# Fitting a helical minibinder to a zinc ribbon protein

The target is a putative zinc ribbon domain-containing protein from Flavobacteriaceae, and the sequence used here may be one domain of it.

Target sequence: MKPLQCQSCGMMFPKEDVGTNRDNSPNEDFCYNCFQNGEFTDHHLTLHNLEIRLLEMAKLHNEISLEEAQQIIRVLPDLKRWRMNHI

The binder is a minibinder of 70 residues, which starts as: NPNLSPGARRALRRILRRLLRKYQRRLRQYEREFRQAAAAGASRERLGTIDFIITYYRFQIKLVRAALAQ

The predicted pose of the binder on its target:
Amino acid sequence: MKPLQCQSCGMMFPKEDVGTNRDNSPNEDFCYNCFQNGEFTDHHLTLHNLEIRLLEMAKLHNEISLEEAQQIIRVLPDLKRWRMNHI
Amino acid sequence: NPNLSPGARRALRRILRRLLRKYQRRLRQYEREFRQAAAAGASRERLGTIDFIITYYRFQIKLVRAALAQ
């Protein structure tokens, strides 16, 4: 099974945990935690908040390596959600 | 068809099972922390961070289970 990368939070997620469009069809761009019913679940989330969460996972909780967190942070601005927010 | 020796395959599966147990313990820990923080009136930002970690472990558990099924 090949995991997908969520275009909002940057996490790798399994194909069964896809987000949903307004018509309830699967949306493979986003995980279910980020995208439901054709909308982002947290409209107030920012790149800055997400960067802090990733750093906290690495530094405070030792859940991912700091290198892994930094690699995700570097790609966040290029993910579909964040590239489209300025338009 | 992987090119791993039988011994290497057994070692990999032991590592994956150990990871699975670790992730399940961490998930239970953070689910408990979320309930405690919510009951204490924690901020939206703190609850969001804990929820992010819970989601991470739910994904990792499914990915490790899929790897063990191969």

The site on the target combines a largely nonpolar stretch from M11 to P14 with a helical surface bearing L50, R53, L54 and M57. Polar target residues, including D17, N33, H61 and E63, also take part. The starting binder meets this surface mainly with its second helix, while its first helix reaches the target's H61 and E63.

All structures and binding outcomes here are predictions, with no experimental measurement behind them. Each design is made from the running best and compared with it, and every mutation is in the binder.

## Design 1: Y30W, F52I, Y56Q and L63W

In the starting binder, Y30 hydrogen-bonds to the target's H61 and E63. Binder F52 and Y56 both lie against target M11 and M57, among other residues, and binder L63 rests on target P3 and P14.

Together, these mutations are predicted to disfavor binding strongly, and the starting design remains the running best. The mutant cannot be placed reliably on the target. Removing two aromatic rings from the methionine surface is a plausible cause, but no single mutation can be blamed.

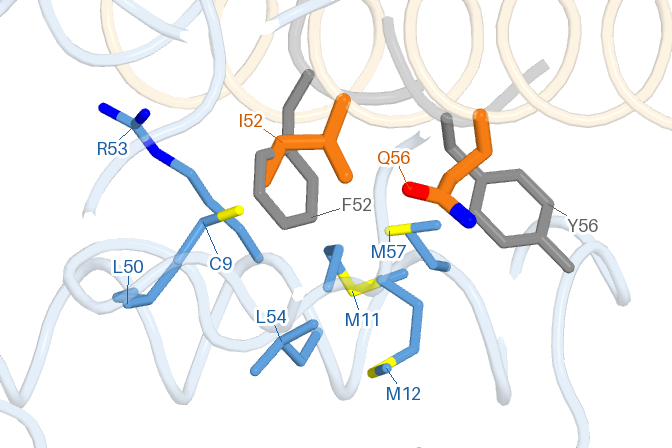
F52I and Y56Q near target M11, L54 and M57, with old side chains in gray, new ones in orange and target residues in blue. These views use one predicted model apiece and draw its polar contacts as dashes; the discussion ignores those that don't recur across predictions.

## Design 2: R44Y

Binder R44, in the second helix, leans on the target's H44. On the prediction, I'd call R44Y a winner for binding, and this design becomes the running best.

The tyrosine lies against target D42 and hydrogen-bonds to it. Elsewhere, binder T49 gains contact with target E56, while binder Y30 loses target E63. A phenolic hydroxyl is a good donor for a carboxylate, which may account for the gain.

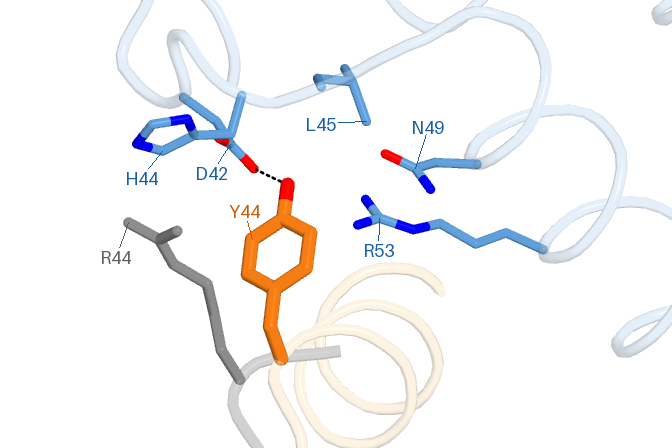
R44Y beside target D42, H44 and L45.

## Design 3: F59W

Binder F59 nestles among the target's M11, F13, P14, D17, C31 and Y32. F59W leaves the modelled hold on the target looser than that of the running best, and it is not kept.

The indole picks up target M12 but gives up D17 and Y32, and binder L63 comes away from target P3. The larger ring probably cannot settle where the phenyl ring does.

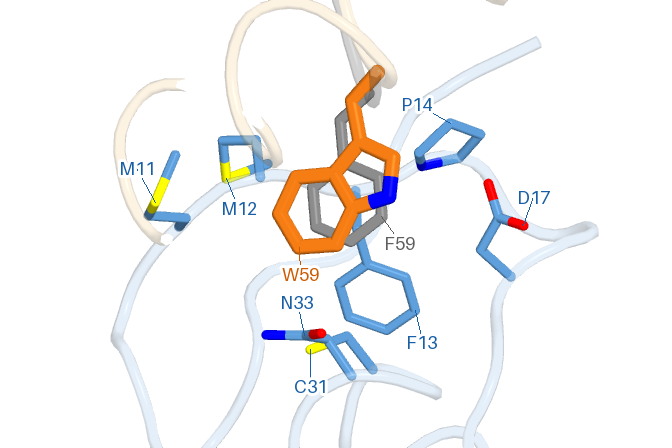
F59W among target M11, M12, F13, P14 and C31.

## Design 4: Y44F

Y44F removes the hydroxyl from the binder tyrosine that hydrogen-bonds to target D42. Computationally, this binder compares unfavorably with the running best, so tyrosine stays.

Phenylalanine finds no lasting contact with the target. Since the two side chains differ only by the hydroxyl, the hydrogen bond appears to be what holds the ring in place.

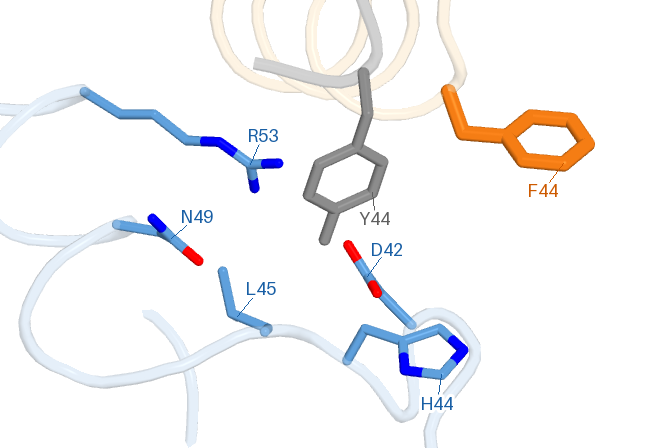
Y44F near target D42, H44 and L45.

## Design 5: F59Y

F59Y adds a hydroxyl to the binder ring seated against target M11, F13, P14, D17, C31 and Y32. The mutation seems not to matter for predicted binding, and the running best keeps phenylalanine.

Tyrosine retains these contacts except for target Y32. The shared six-membered ring probably does the work, with the hydroxyl tolerated but forming no evident bond.

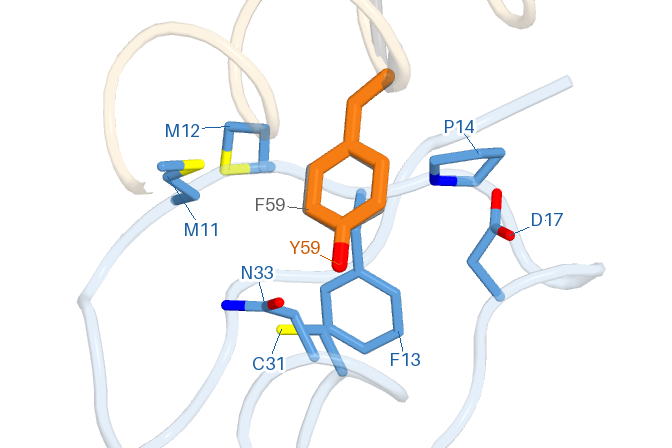
F59Y among target M11, F13, P14, D17 and C31.

## Design 6: R26Q, D51H, I53V and T55Y

Binder R26 forms a salt bridge with target E63, and binder D51 only grazes target N33. Binder I53 rests on target M57, and binder T55 on target M11 and N33. The combination strongly disfavors computed binding and is dropped.

Glutamine gives up the salt bridge, and the new tyrosine keeps target N33 but loses M11. Histidine hydrogen-bonds to target N33, while valine still meets M57. The lost charge pair or the bulk at binder position 55 could be responsible, but their effects are not separated.

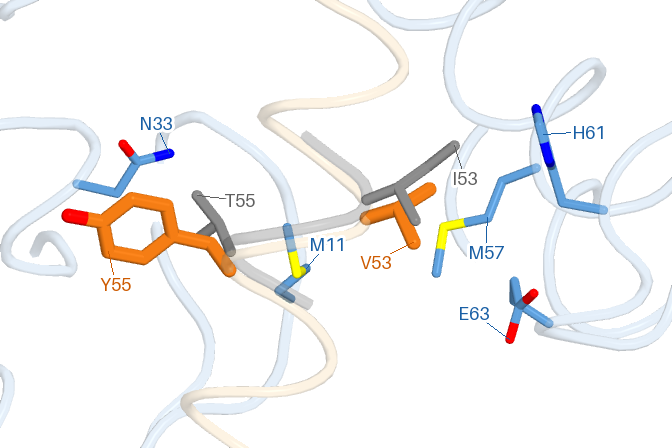
T55Y and I53V with target M11, N33 and M57.

## Design 7: F59D

F59D puts a short acidic side chain where the binder's phenyl ring meets target M11, F13, P14, D17 and their neighbors. I'd call it a loser for predicted binding by a wide margin, and the running best stands.

No dependable bound arrangement emerges. Aspartate probably fails because it removes nonpolar surface and would bury a negative charge close to the target's own D17.

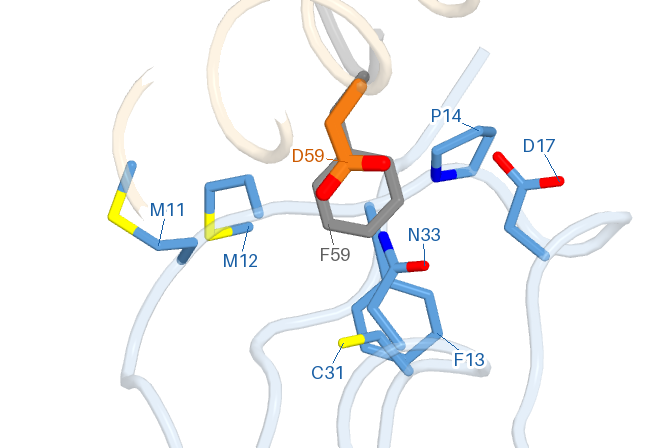
F59D with target M11, F13, P14 and D17.

## Design 8: Y44N

Y44N replaces the binder tyrosine that bonds to target D42 with a smaller polar residue. The expected hold on the target is looser than with the running best, and tyrosine is retained.

Asparagine makes no persistent target contact. Its amide can donate a hydrogen bond, but the side chain is probably too short to deliver one to target D42.

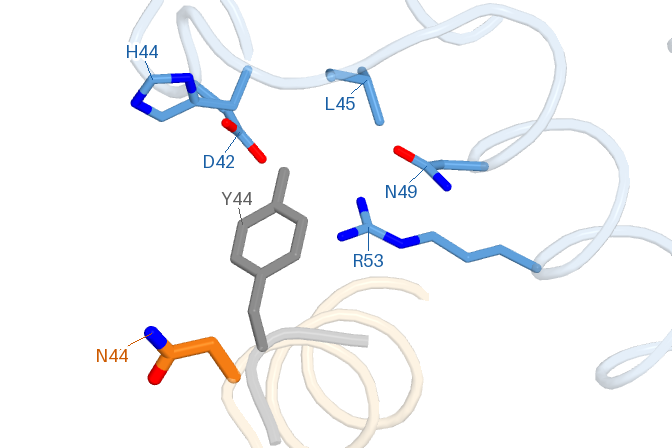
Y44N near target D42, H44 and L45.

## Design 9: L63F

Binder L63, late in the second helix, touches target P3 and P14. Computationally, the binder carrying L63F binds favorably compared with the running best and takes its place, with R44Y carried along.

Phenylalanine keeps both prolines and extends to target M1, M12 and F13. Elsewhere, binder D51 gains a hydrogen bond to target N33, and binder Y56 loses target I64. Aromatic faces pack well against proline and methionine, so fuller coverage of this nonpolar patch is the likely benefit.

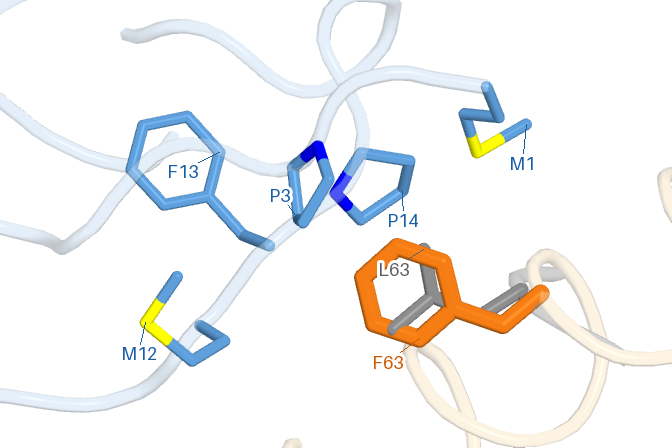
L63F with target M1, P3, M12, F13 and P14.

## Design 10: F59L

In the running best, binder F59 contacts target M11, F13, P14, D17 and C31. F59L keeps the position hydrophobic while removing its ring. The mutation seems to hurt predicted binding and is set aside.

Leucine still meets target M11, F13 and D17 but no longer reaches P14 or C31. Together with the tryptophan and tyrosine results, this suggests that the pocket selects for size and shape as well as nonpolar character.

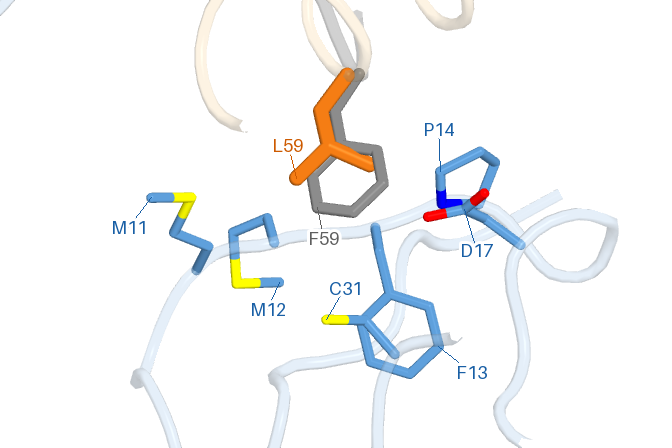
F59L among target M11, F13, P14, D17 and C31.

## Design 11: D51E, F59V, K62E and F63H

Binder D51 hydrogen-bonds to target N33, and binder K62 pairs with target D17. The binder's F59 and F63 cover the surface around target F13 and P14. In the computation, these mutations heavily disfavor binding, and none is carried forward.

The binder's position on the target is too uncertain to assign contacts. Losing both phenyl rings and placing an acid near target D17 could each be costly, although this design cannot apportion the damage.

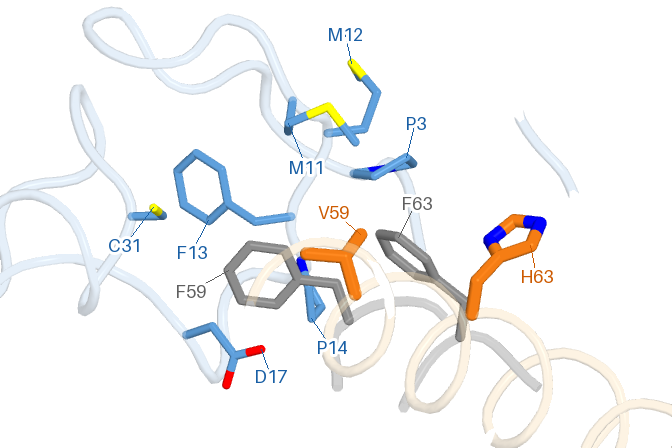
F59V and F63H with target P3, M11, F13 and P14.

## Design 12: R26H

Binder R26, in the first helix, hydrogen-bonds to target H61 and forms a salt bridge with E63. I'd call R26H neutral for modelled binding, and the running best is unchanged.

Histidine only brushes target E63, so the contacts alone do not explain the tie. One possibility is that the arginine's polar bonds repay little more than the cost of displacing water.

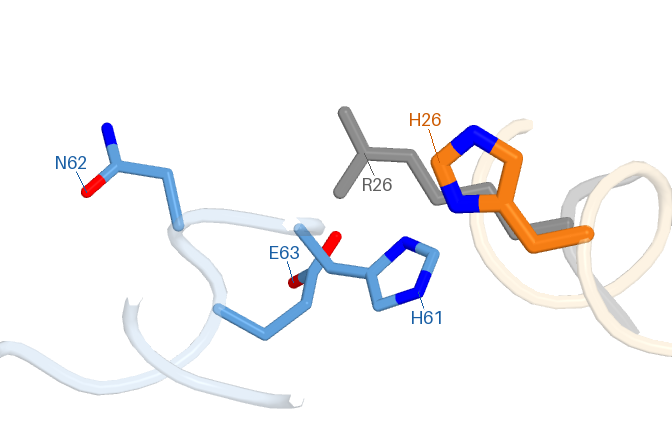
R26H near target H61, N62 and E63.

## Design 13: I54V

Binder I54 lies in the second helix but has no regular contact with the target. I54V leaves the predicted hold as it was, and isoleucine stays.

Valine likewise remains clear of the target. A few contacts shift elsewhere, but trimming a side chain outside the interface apparently costs little.

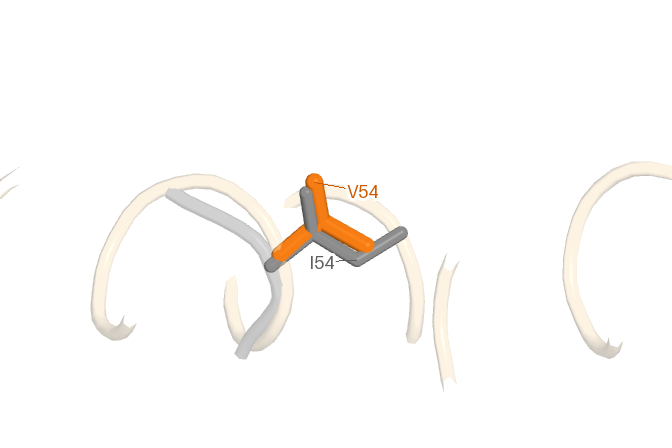
I54V on the binder, with no target residue near enough to be drawn.

## Design 14: D51N

D51N removes the charge from the binder aspartate that hydrogen-bonds to target N33. Computationally, this design binds comparably to the running best and does not replace it.

Asparagine bonds to the same target residue. Because the partner is uncharged, a neutral amide can probably serve as well as a carboxylate.

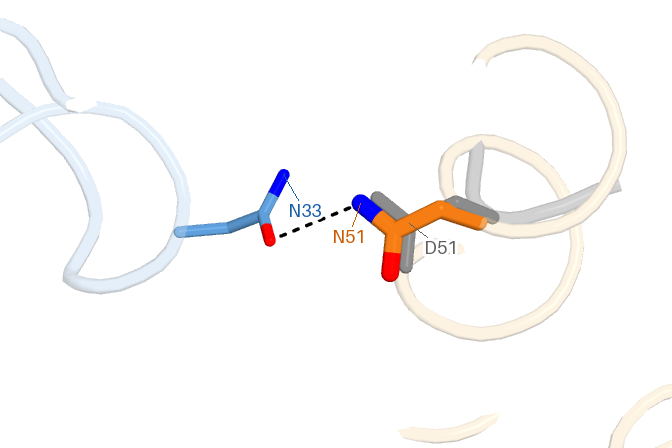
D51N beside target N33.

## Design 15: R26H, D51N, T55V and Y57L

Binder R26 and Y57 both hydrogen-bond to target H61 and also engage E63. Binder D51 and T55 both hydrogen-bond to target N33, and the threonine also lies against target M11. This set seems to help predicted binding, and all four mutations enter the running best.

Asparagine preserves the bond to target N33, and valine sits against M11 and N33. Leucine scarcely reaches target E63, which now accepts hydrogen bonds from binder H26 and Y30 and loses its contacts with binder K22 and Y23. Binder T49 also gains a hydrogen bond to target E56.

R26H and D51N are each neutral alone, so the gain presumably involves T55V, Y57L or an interplay within the set. Valine may suit the neighboring methionine, and leucine may leave room for the first helix to bond differently to target E63. Neither idea is tested in isolation.

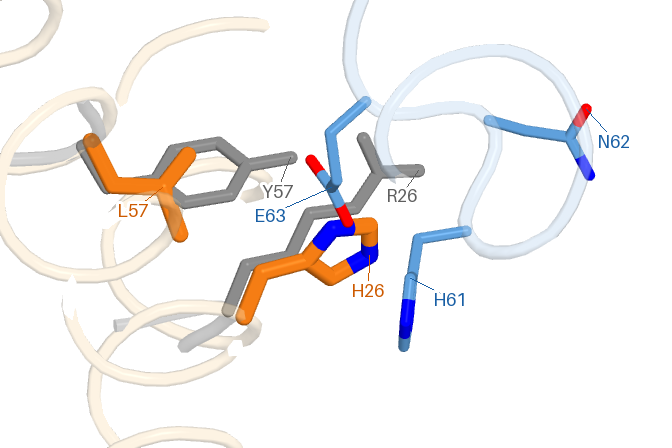
R26H and Y57L with target H61, N62 and E63.

## Design 16: Y30I, V55Y, L57I and F63W

Binder Y30 hydrogen-bonds to target H61 and E63, while binder L57 only skims E63. Binder V55 meets target M11 and N33, and binder F63 covers target M1, P3, M12, F13 and P14. These mutations are predicted to disfavor binding sharply, and the running best is retained.

Binder I30 has no stable target contact, and binder I57 remains marginal. The new tyrosine loses target M11, and the tryptophan loses target M12. The missing hydrogen bonds and altered packing may both contribute. Tyrosine at binder position 55 also appears in design 6, which makes it a suspect, though it is never tried alone.

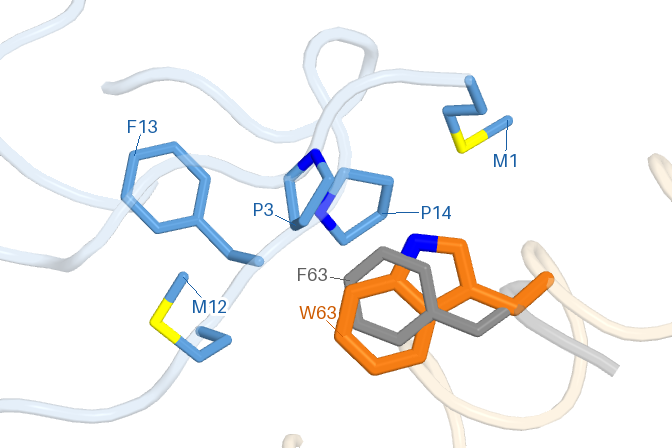
F63W with target M1, P3, M12, F13 and P14.

## What the target asks of a binder

The best binder overall is design 15, which carries R26H, R44Y, D51N, T55V, Y57L and L63F. It is predicted to bind far better than the start, and its interface is modelled with confidence.

Final sequence: NPNLSPGARRALRRILRRLLRKYQRHLRQYEREFRQAAAAGASYERLGTINFIIVYLRFQIKFVRAALAQ

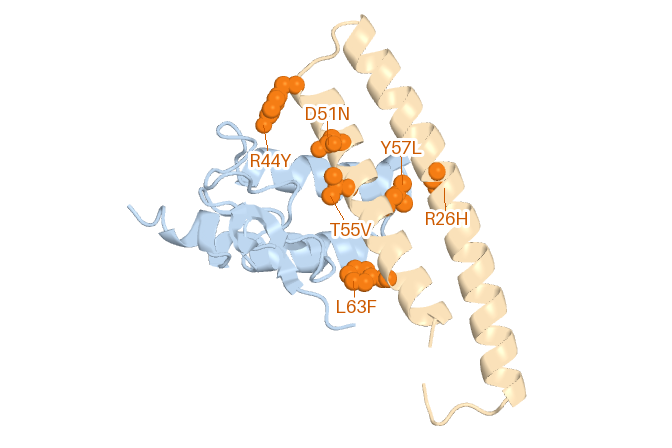
The whole final complex, with the target in pale blue, the binder in pale orange and the side chains that differ from the start as orange spheres.

The predictions favor a row of aromatic residues along the binder's second helix. Binder F52 and Y56 cover target M11 and M57, although neither is varied alone. Binder position 59 is best served by phenylalanine or tyrosine, and position 63 does better with phenylalanine than with leucine against the target's prolines.

Around this core, the predictions favor polar groups that can reach their partners, most clearly binder Y44 at target D42. Binder position 51 accepts either aspartate or asparagine opposite target N33, and position 26 accepts arginine or histidine near target E63. The best design also keeps binder Y30 at target H61 and E63, binder K62 at target D17, and a compact valine at position 55, though the evidence for these comes only from combined mutations.

The choices to avoid, on these predictions, are tryptophan, leucine and above all aspartate at binder position 59, and side chains at position 44 that lack tyrosine's combination of reach and hydroxyl. Bulk at position 55 and replacement of several core aromatics at once also call for caution.